Engineer: The surface this nanobody covers is a patch of strands and adjoining loops on a bacterial DUF1653 domain-containing protein.

The target sequence is MTEPTPAPATPPAPPEPGIYRHFKGALYEVVGTGRHSETEEPLVFYRKLYDDYSFWVRPLADFVAHVTRGEHDGPRFTRLH

The starting nanobody is QVQLVESGGGLAKPGGSLRLSCVATGTVSSSDIMGWYRQAPGKDRELVAEIAGLGITDYADSVKGRFTISRDDAKNAVYLQMSDLKSEDTAVYYCNIHRFTESRGTLSSEEYWGQGTRVTVSS

Predicted starting complex, target first:
């Protein structure tokens, strides 16, 4: 008799494309999500809306994380629209 | 190195309008966030509106539909058009520039503040 296997954790929902504010105040445009070709780690693709406007990638789990930093206790990124 | 000068404050009646202006001197980029904050007596300073590069805006809920922020990068200026003024809008209004840069994954920022312009809304 095998033990029941725990159900896998539900992965976080991908963030909707749109304009996001980092908890430090900087703005970003999320353009979509994808997976790292070698590790299959889910990633969020976004554009900085400051300095050089470059495109960047961050792990999905990190993008949607709750953070506690200084006086901030809440989402790392908040969708504005 | 960046100096901000606000103007356009004053006395208004409820339902009235005012237009705040802020002109920056020094190096300002179109990618800097420009904004207006306000502080009423005995309250914390709060964001009223901000405008980023590419025309992206954000407003406090209390002013949505009544206030409009705009910028003129050729003049290094940011404006706040205030309409349908209420007594709750009485405060000192501060212009702000918030500059973000990222290098080697480190996000840093600089803020610049004006001296403030007083807005009083009373009957």
């Amino acid at each position: 008799m095998t033990e029941p296997t725990p159900a896998p954790a539900t992965p976080p929902a991908p963030p909707e494309p749109g304009i996001y504010r980092h908890f430090k105040g900087a703005l970003y445009e999320v353009v979509g999500t994808g997976r790292h070709s070698e590790t299959e780690e889910p990633l969020v693709f976004y554009r900085k809306l400051y300095d050089d406007y470059s495109f960047w990638v961050r792990p999905l789990a990190d993008f949607v994380a709750h953070v506690t930093r200084g006086e901030h206790d809440g989402p790392r990124f908040t969708r504005l629209h | 190195q960046v100096q901000l000068v606000e103007s356009g404050g004053g006395l208004a009646k409820p339902g009235g309008s005012l237009r705040l202006s802020c002109v920056a001197t020094g190096t300002v980029s179109s990618s800097d966030i420009m904004g207006w904050y306000r502080q009423a007596p005995g309250k914390d300073r709060e964001l009223v509106a901000e405008i980023a590069g590419l025309g992206i805006t954000d407003y406090a809920d209390s002013v949505k539909g009544r206030f409009t922020i705009s910028r003129d990068d050729a003049k290094n200026a940011v404006y706040l058009q205030m309409s349908d003024l209420k007594s709750e809008d009485t405060a000192v209004y501060y212009c702000n520039i918030h500059r973000f840069t990222e290098s080697r994954g480190t996000l840093s920022s600089e803020e610049y503040w004006g001296q403030g312009t007083r807005v009083t809304v009373s009957s």

Analyst: The strands present the target's I19, R21, A26, L27 and L80, and the loops add K24, L49, Y50, D51 and Y53. Numbering runs sequentially along each chain, without an antibody scheme. All structures and binding outcomes here come from computation, not measurement.

Engineer: Take S31V+F100I. The binder's S31, in CDR1, lies against target Y50 and Y53 and hydrogen-bonds to the D51 backbone. F100, in CDR3, rests on target K24, G25, A26 and Y50.

Analyst: That variant scores far below the starting design, which remains the current lead. No reliable pose emerges. Losing either the hydroxyl or the flat ring could be responsible.

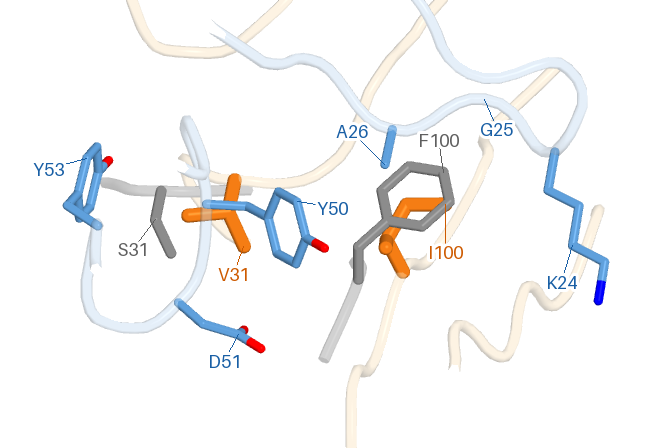
S31V+F100I beside target K24, G25, A26, Y50, D51 and Y53, with old side chains gray, new ones orange and target residues blue. The close-ups each come from a single predicted structure, whose polar contacts are dashed; only those that persist from model to model count as bonds in the text.

Engineer: What about F100V alone, at that same K24–A26 stretch and Y50?

Analyst: It is a poorer predicted binder, with an uncertain placement. Target G25 and A26 offer a shallow surface suited to a ring, and a short, branched valine probably cannot span it and reach Y50.

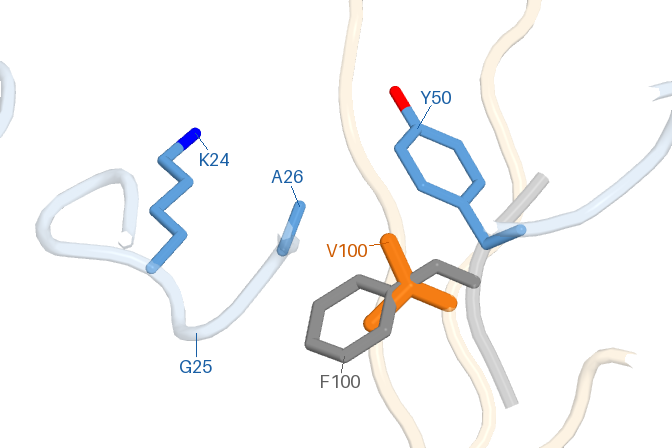
F100V with target K24, G25, A26 and Y50.

Engineer: E102K reverses a charge in CDR3. The glutamate hydrogen-bonds to target Y50, and its backbone to D51.

Analyst: Predicted binding is essentially unchanged, so the swap is not kept. Lysine retains the backbone bond and lies along target K48, Y50 and W56. That packing may be offset by the lost Y50 hydrogen bond and the nearby positive charge of target R58.

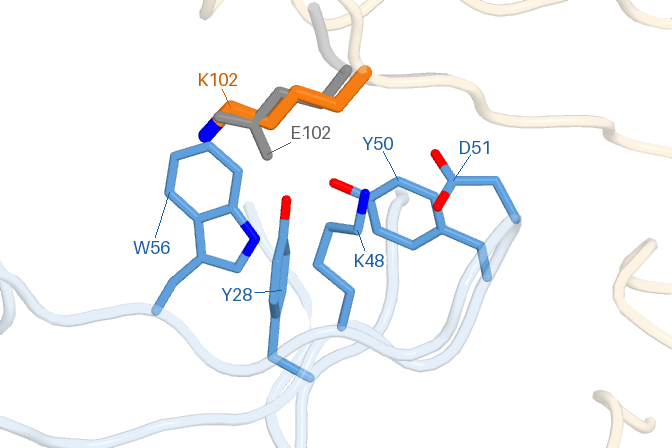
E102K among target Y28, K48, Y50, D51 and W56.

Engineer: And D58E+L107S? The binder's D58, in CDR2, forms a salt bridge with target R21 and touches L80. L107, in CDR3, covers target H22, K24, A26 and Y50.

Analyst: It scores level with the current lead and is set aside. E58 keeps L80 but trades the bridge for a hydrogen bond to target H81, while S107 reaches only Y50. The binder's F100 loses target K24, and E102 gains target W56. Gains may balance losses, or the lost contacts may matter little.

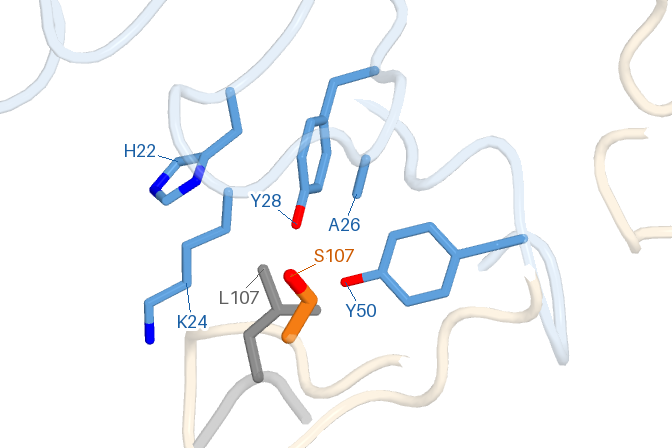
L107S near target H22, K24, A26, Y28 and Y50.

Engineer: How does S30A fare? That CDR1 serine only grazes target Y53.

Analyst: Predicted binding holds steady, and the current lead stays. Alanine brushes Y53 just as lightly, suggesting that the hydroxyl contributes little at this edge.

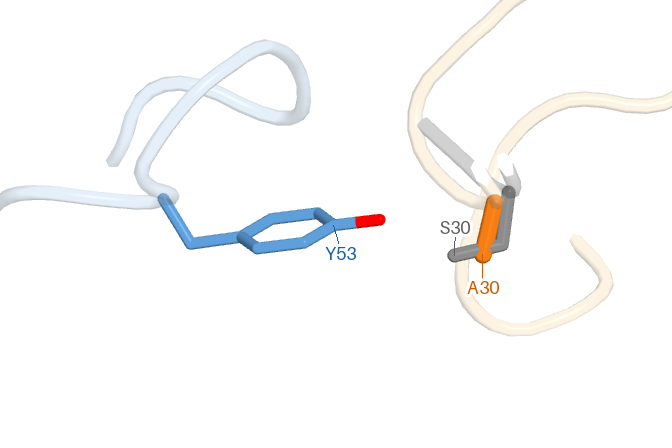
S30A next to target Y53.

Engineer: I56L+L107I exchanges isomers. The binder's I56, in CDR2, sits against target I19 and L49, and L107 against H22, K24, A26 and Y50.

Analyst: The variant scores about the same and is not adopted. L56 keeps both hydrophobic partners, while I107 holds H22 and K24 but leaves A26 and Y50. Both sites seem to tolerate different branching.

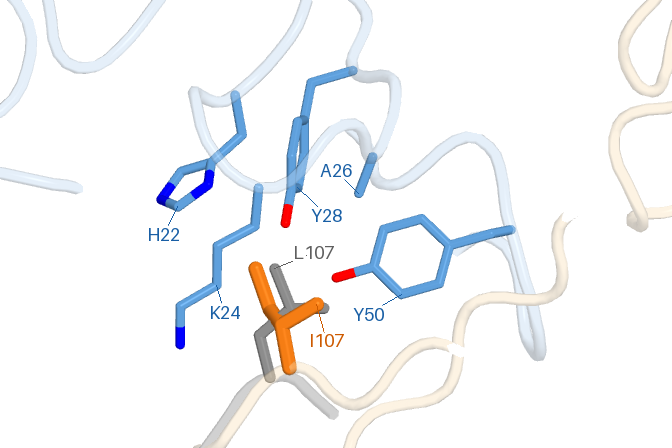
L107I with target H22, K24, A26, Y28 and Y50.

Engineer: Consider E50P+T101S. The binder's E50, in CDR2, has a salt bridge to target R21, and T101, in CDR3, skims target Y50 and D51.

Analyst: It is neither a better nor a poorer predicted binder, so neither swap stays. P50 only brushes target L27, and S101 skims the same residues as threonine. The binder's D58 also loses R21, and E102 loses its D51 backbone bond. However, E102 gains a salt bridge to target R58, and binder I33 adds target A26 and Y50. The R21 bridges therefore look replaceable.

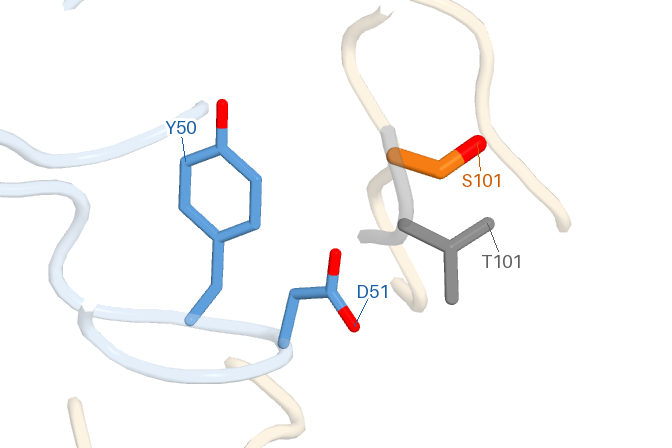
T101S beside target Y50 and D51.

Engineer: What happens with I56S+T101E, where the isoleucine contacts target I19 and L49 and the threonine lightly meets Y50 and D51?

Analyst: The pair is predicted to weaken binding, and yields no dependable pose. Serine may leave the hydrophobic patch poorly covered, or glutamate may repel target D51. This variant cannot separate the two.

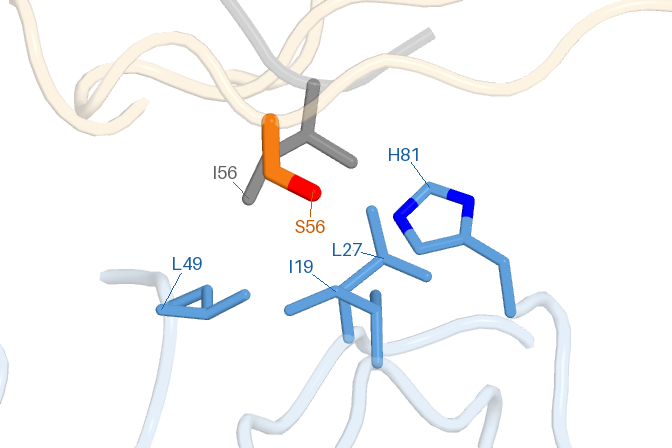
I56S with target I19, L27, L49 and H81.

Engineer: F100M+E102F moves the aromatic ring along CDR3. F100 covers target K24–A26 and Y50, while E102 bonds to Y50 and, through its backbone, D51.

Analyst: It scores far below the current lead, and its placement is unresolved. Flexible methionine may be a poor substitute for the ring, and a new ring two positions away apparently does not compensate. It may do harm of its own.

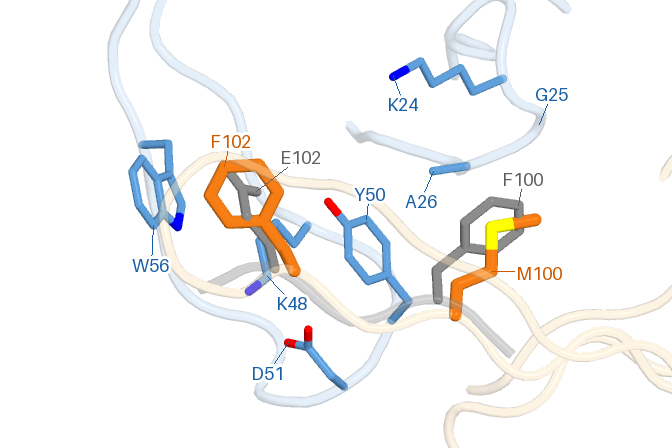
F100M+E102F amid target K24, G25, A26, K48, Y50, D51 and W56.

Engineer: And D58A+F100M? Binder D58 meets target R21 and L80, and F100 has those same contacts around G25.

Analyst: This is a poorer predicted binder, without a trustworthy pose. Since other variants lose the R21 bridge at no apparent cost, the missing ring is the likelier cause, though alanine could also give up L80.

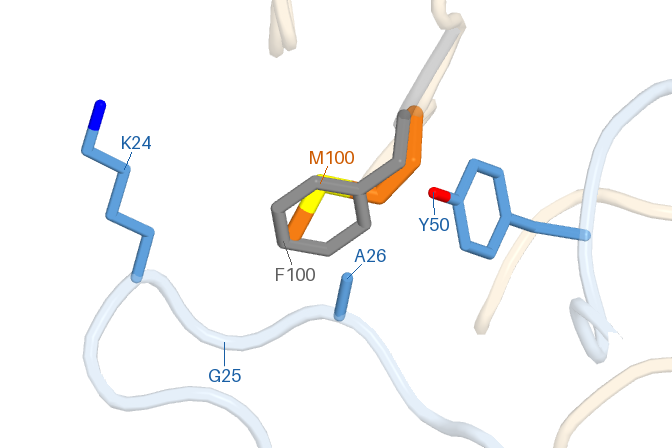
F100M against target K24, G25, A26 and Y50.

Engineer: Next is I56V+D58N+H98A. Binder I56 contacts target I19 and L49, D58 contacts R21 and L80, and H98, in CDR3, just reaches K24.

Analyst: This variant scores above the starting design and becomes the current lead. V56 keeps both hydrophobic partners, N58 keeps L80 without the salt bridge, and A98 makes no lasting target contact. The contacts do not explain the gain, and no single swap can take the credit.

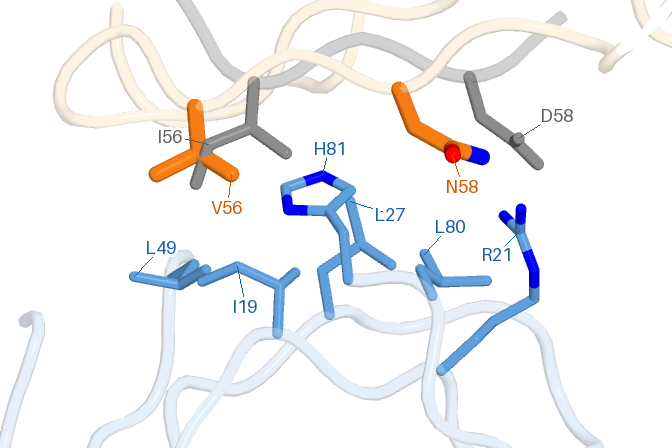
I56V+D58N near target I19, R21, L27, L49, L80 and H81.

Engineer: On that background, what about S29K+E102K? S29, in CDR1, has no regular partner, and E102 bonds to target Y50 and D51.

Analyst: Together they are predicted to strengthen binding, and both carry forward. K29 stays clear of the target. K102 again keeps the D51 backbone bond and lies along target K48, Y50 and W56, close to R58. Binder N58 gains a hydrogen bond to target H81, while L107 slips off H22. E102K alone was neutral earlier, so the gain may depend on K29 or the changed background.

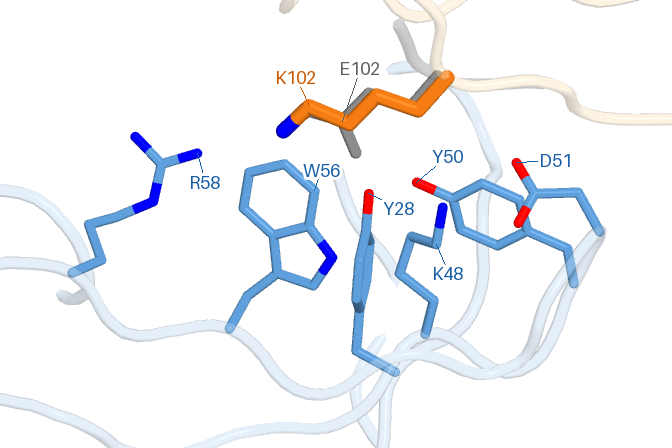
E102K with target Y28, K48, Y50, D51, W56 and R58.

Engineer: I33Q puts a polar side chain in CDR1, where isoleucine leans on target L27.

Analyst: It is a better predicted binder and takes over as the current lead. Glutamine still leans on L27, and adds hydrogen bonds to the target backbone at G25 and L27. Its amide probably satisfies exposed strand groups that isoleucine cannot. CDR2 also engages further: binder E50 and A52 meet L27, and G53 forms a backbone-to-backbone bond with target L49, although N58 loses its H81 bond.

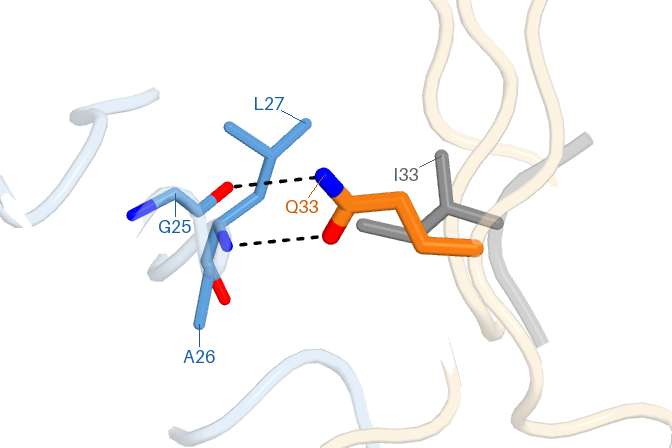
I33Q alongside target G25, A26 and L27.

Engineer: How about F100L+T101I+L107F? F100 now covers target G25, A26 and Y50, and T101 grazes Y50 and D51. L107 touches H22, K24, A26 and Y50, with a backbone bond to K24.

Analyst: That scores far below the current lead, with no convincing pose. Losing the ring at binder position 100 fits the earlier pattern, but the bulkier neighbours could also crowd the loop.

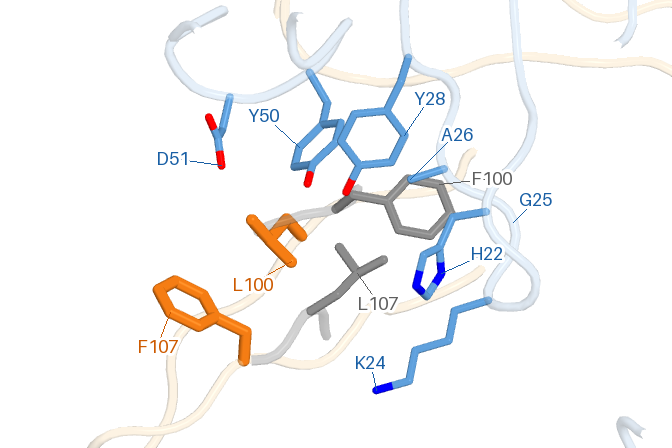
L107F and F100L laid onto the earlier design's pose, with target H22, K24, G25, A26, Y28, Y50 and D51.

Engineer: Then M34K+T106P? Neither M34 in CDR1 nor T106 in CDR3 has a persistent target contact.

Analyst: The variant scores above the current lead and replaces it. K34 remains away from the target, and P106 only brushes K24. Binder K102 gains a backbone bond to target K48 and is no longer close to target R58. Proline may steady CDR3 in a favorable shape, but the effect could equally come from K34.

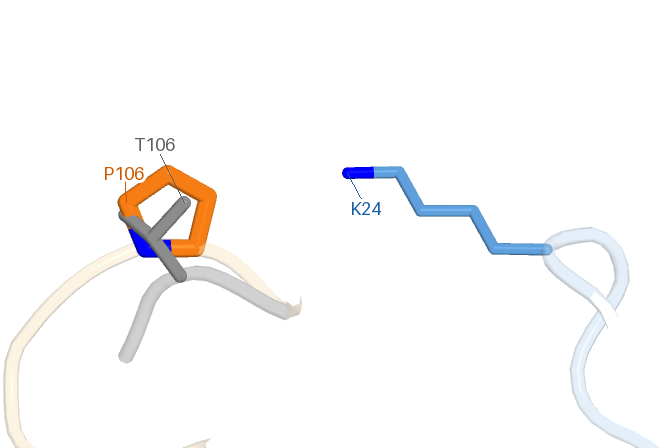
T106P near target K24.

Engineer: F100W+L107W enlarges two CDR3 residues. F100 lies on target G25, A26 and Y50, and L107 on H22, K24, A26 and Y50.

Analyst: It is predicted to weaken binding, so the current lead stands. W100 keeps the old contacts and adds K24, but W107 touches only K24. Binder K102 loses its packing on target K48 and W56 and its D51 backbone bond. Two large rings probably displace the loop, though either could be mainly responsible.

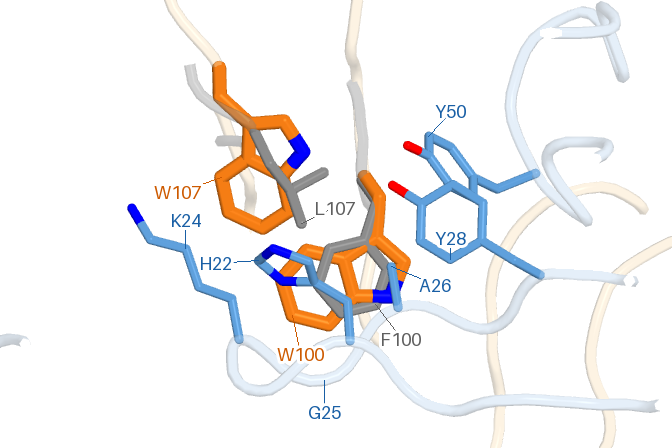
F100W+L107W with target H22, K24, G25, A26, Y28 and Y50.

Engineer: Which design is best overall?

Analyst: The one carrying S29K+I33Q+M34K+I56V+D58N+H98A+E102K+T106P. It scores far above the starting design, and its interface is predicted with confidence.

Its sequence is QVQLVESGGGLAKPGGSLRLSCVATGTVKSSDQKGWYRQAPGKDRELVAEIAGLGVTNYADSVKGRFTISRDDAKNAVYLQMSDLKSEDTAVYYCNIARFTKSRGPLSSEEYWGQGTRVTVSS

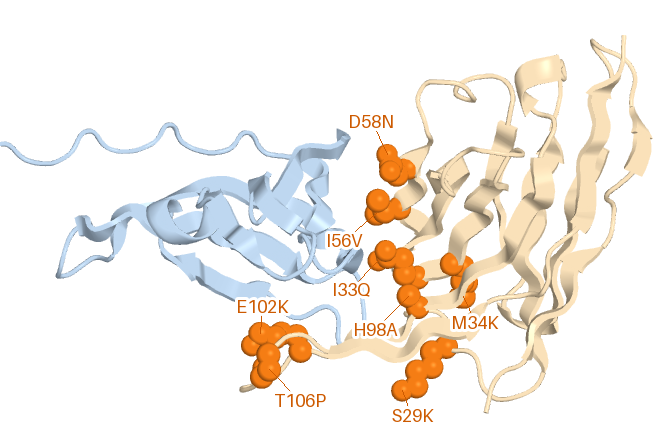
The whole final complex, with the target pale blue, the binder pale orange and side chains that differ from the start as orange spheres.

Engineer: So what does this target want from a binder?

Analyst: The predictions favor phenylalanine at binder position 100, across target G25, A26 and Y50, and glutamine at 33, bonding to the G25 and L27 backbone. Q33 is the only gain traced to a single swap. They also favor a modest aliphatic residue at binder 56 against target I19 and L49. In the best design, binder S31 meets target Y50, D51 and Y53, K102 lies along target K48, Y50 and W56, and L107 covers target H22, K24 and A26, though positions 102 and 107 tolerate alternatives. Salt bridges to target R21 appear optional.

The clearest thing to avoid is replacing F100, since every variant that does so is a poorer predicted binder. Large rings at binder 107, and serine at 56 with glutamate at 101, also look unfavorable, but that evidence comes only from combined swaps.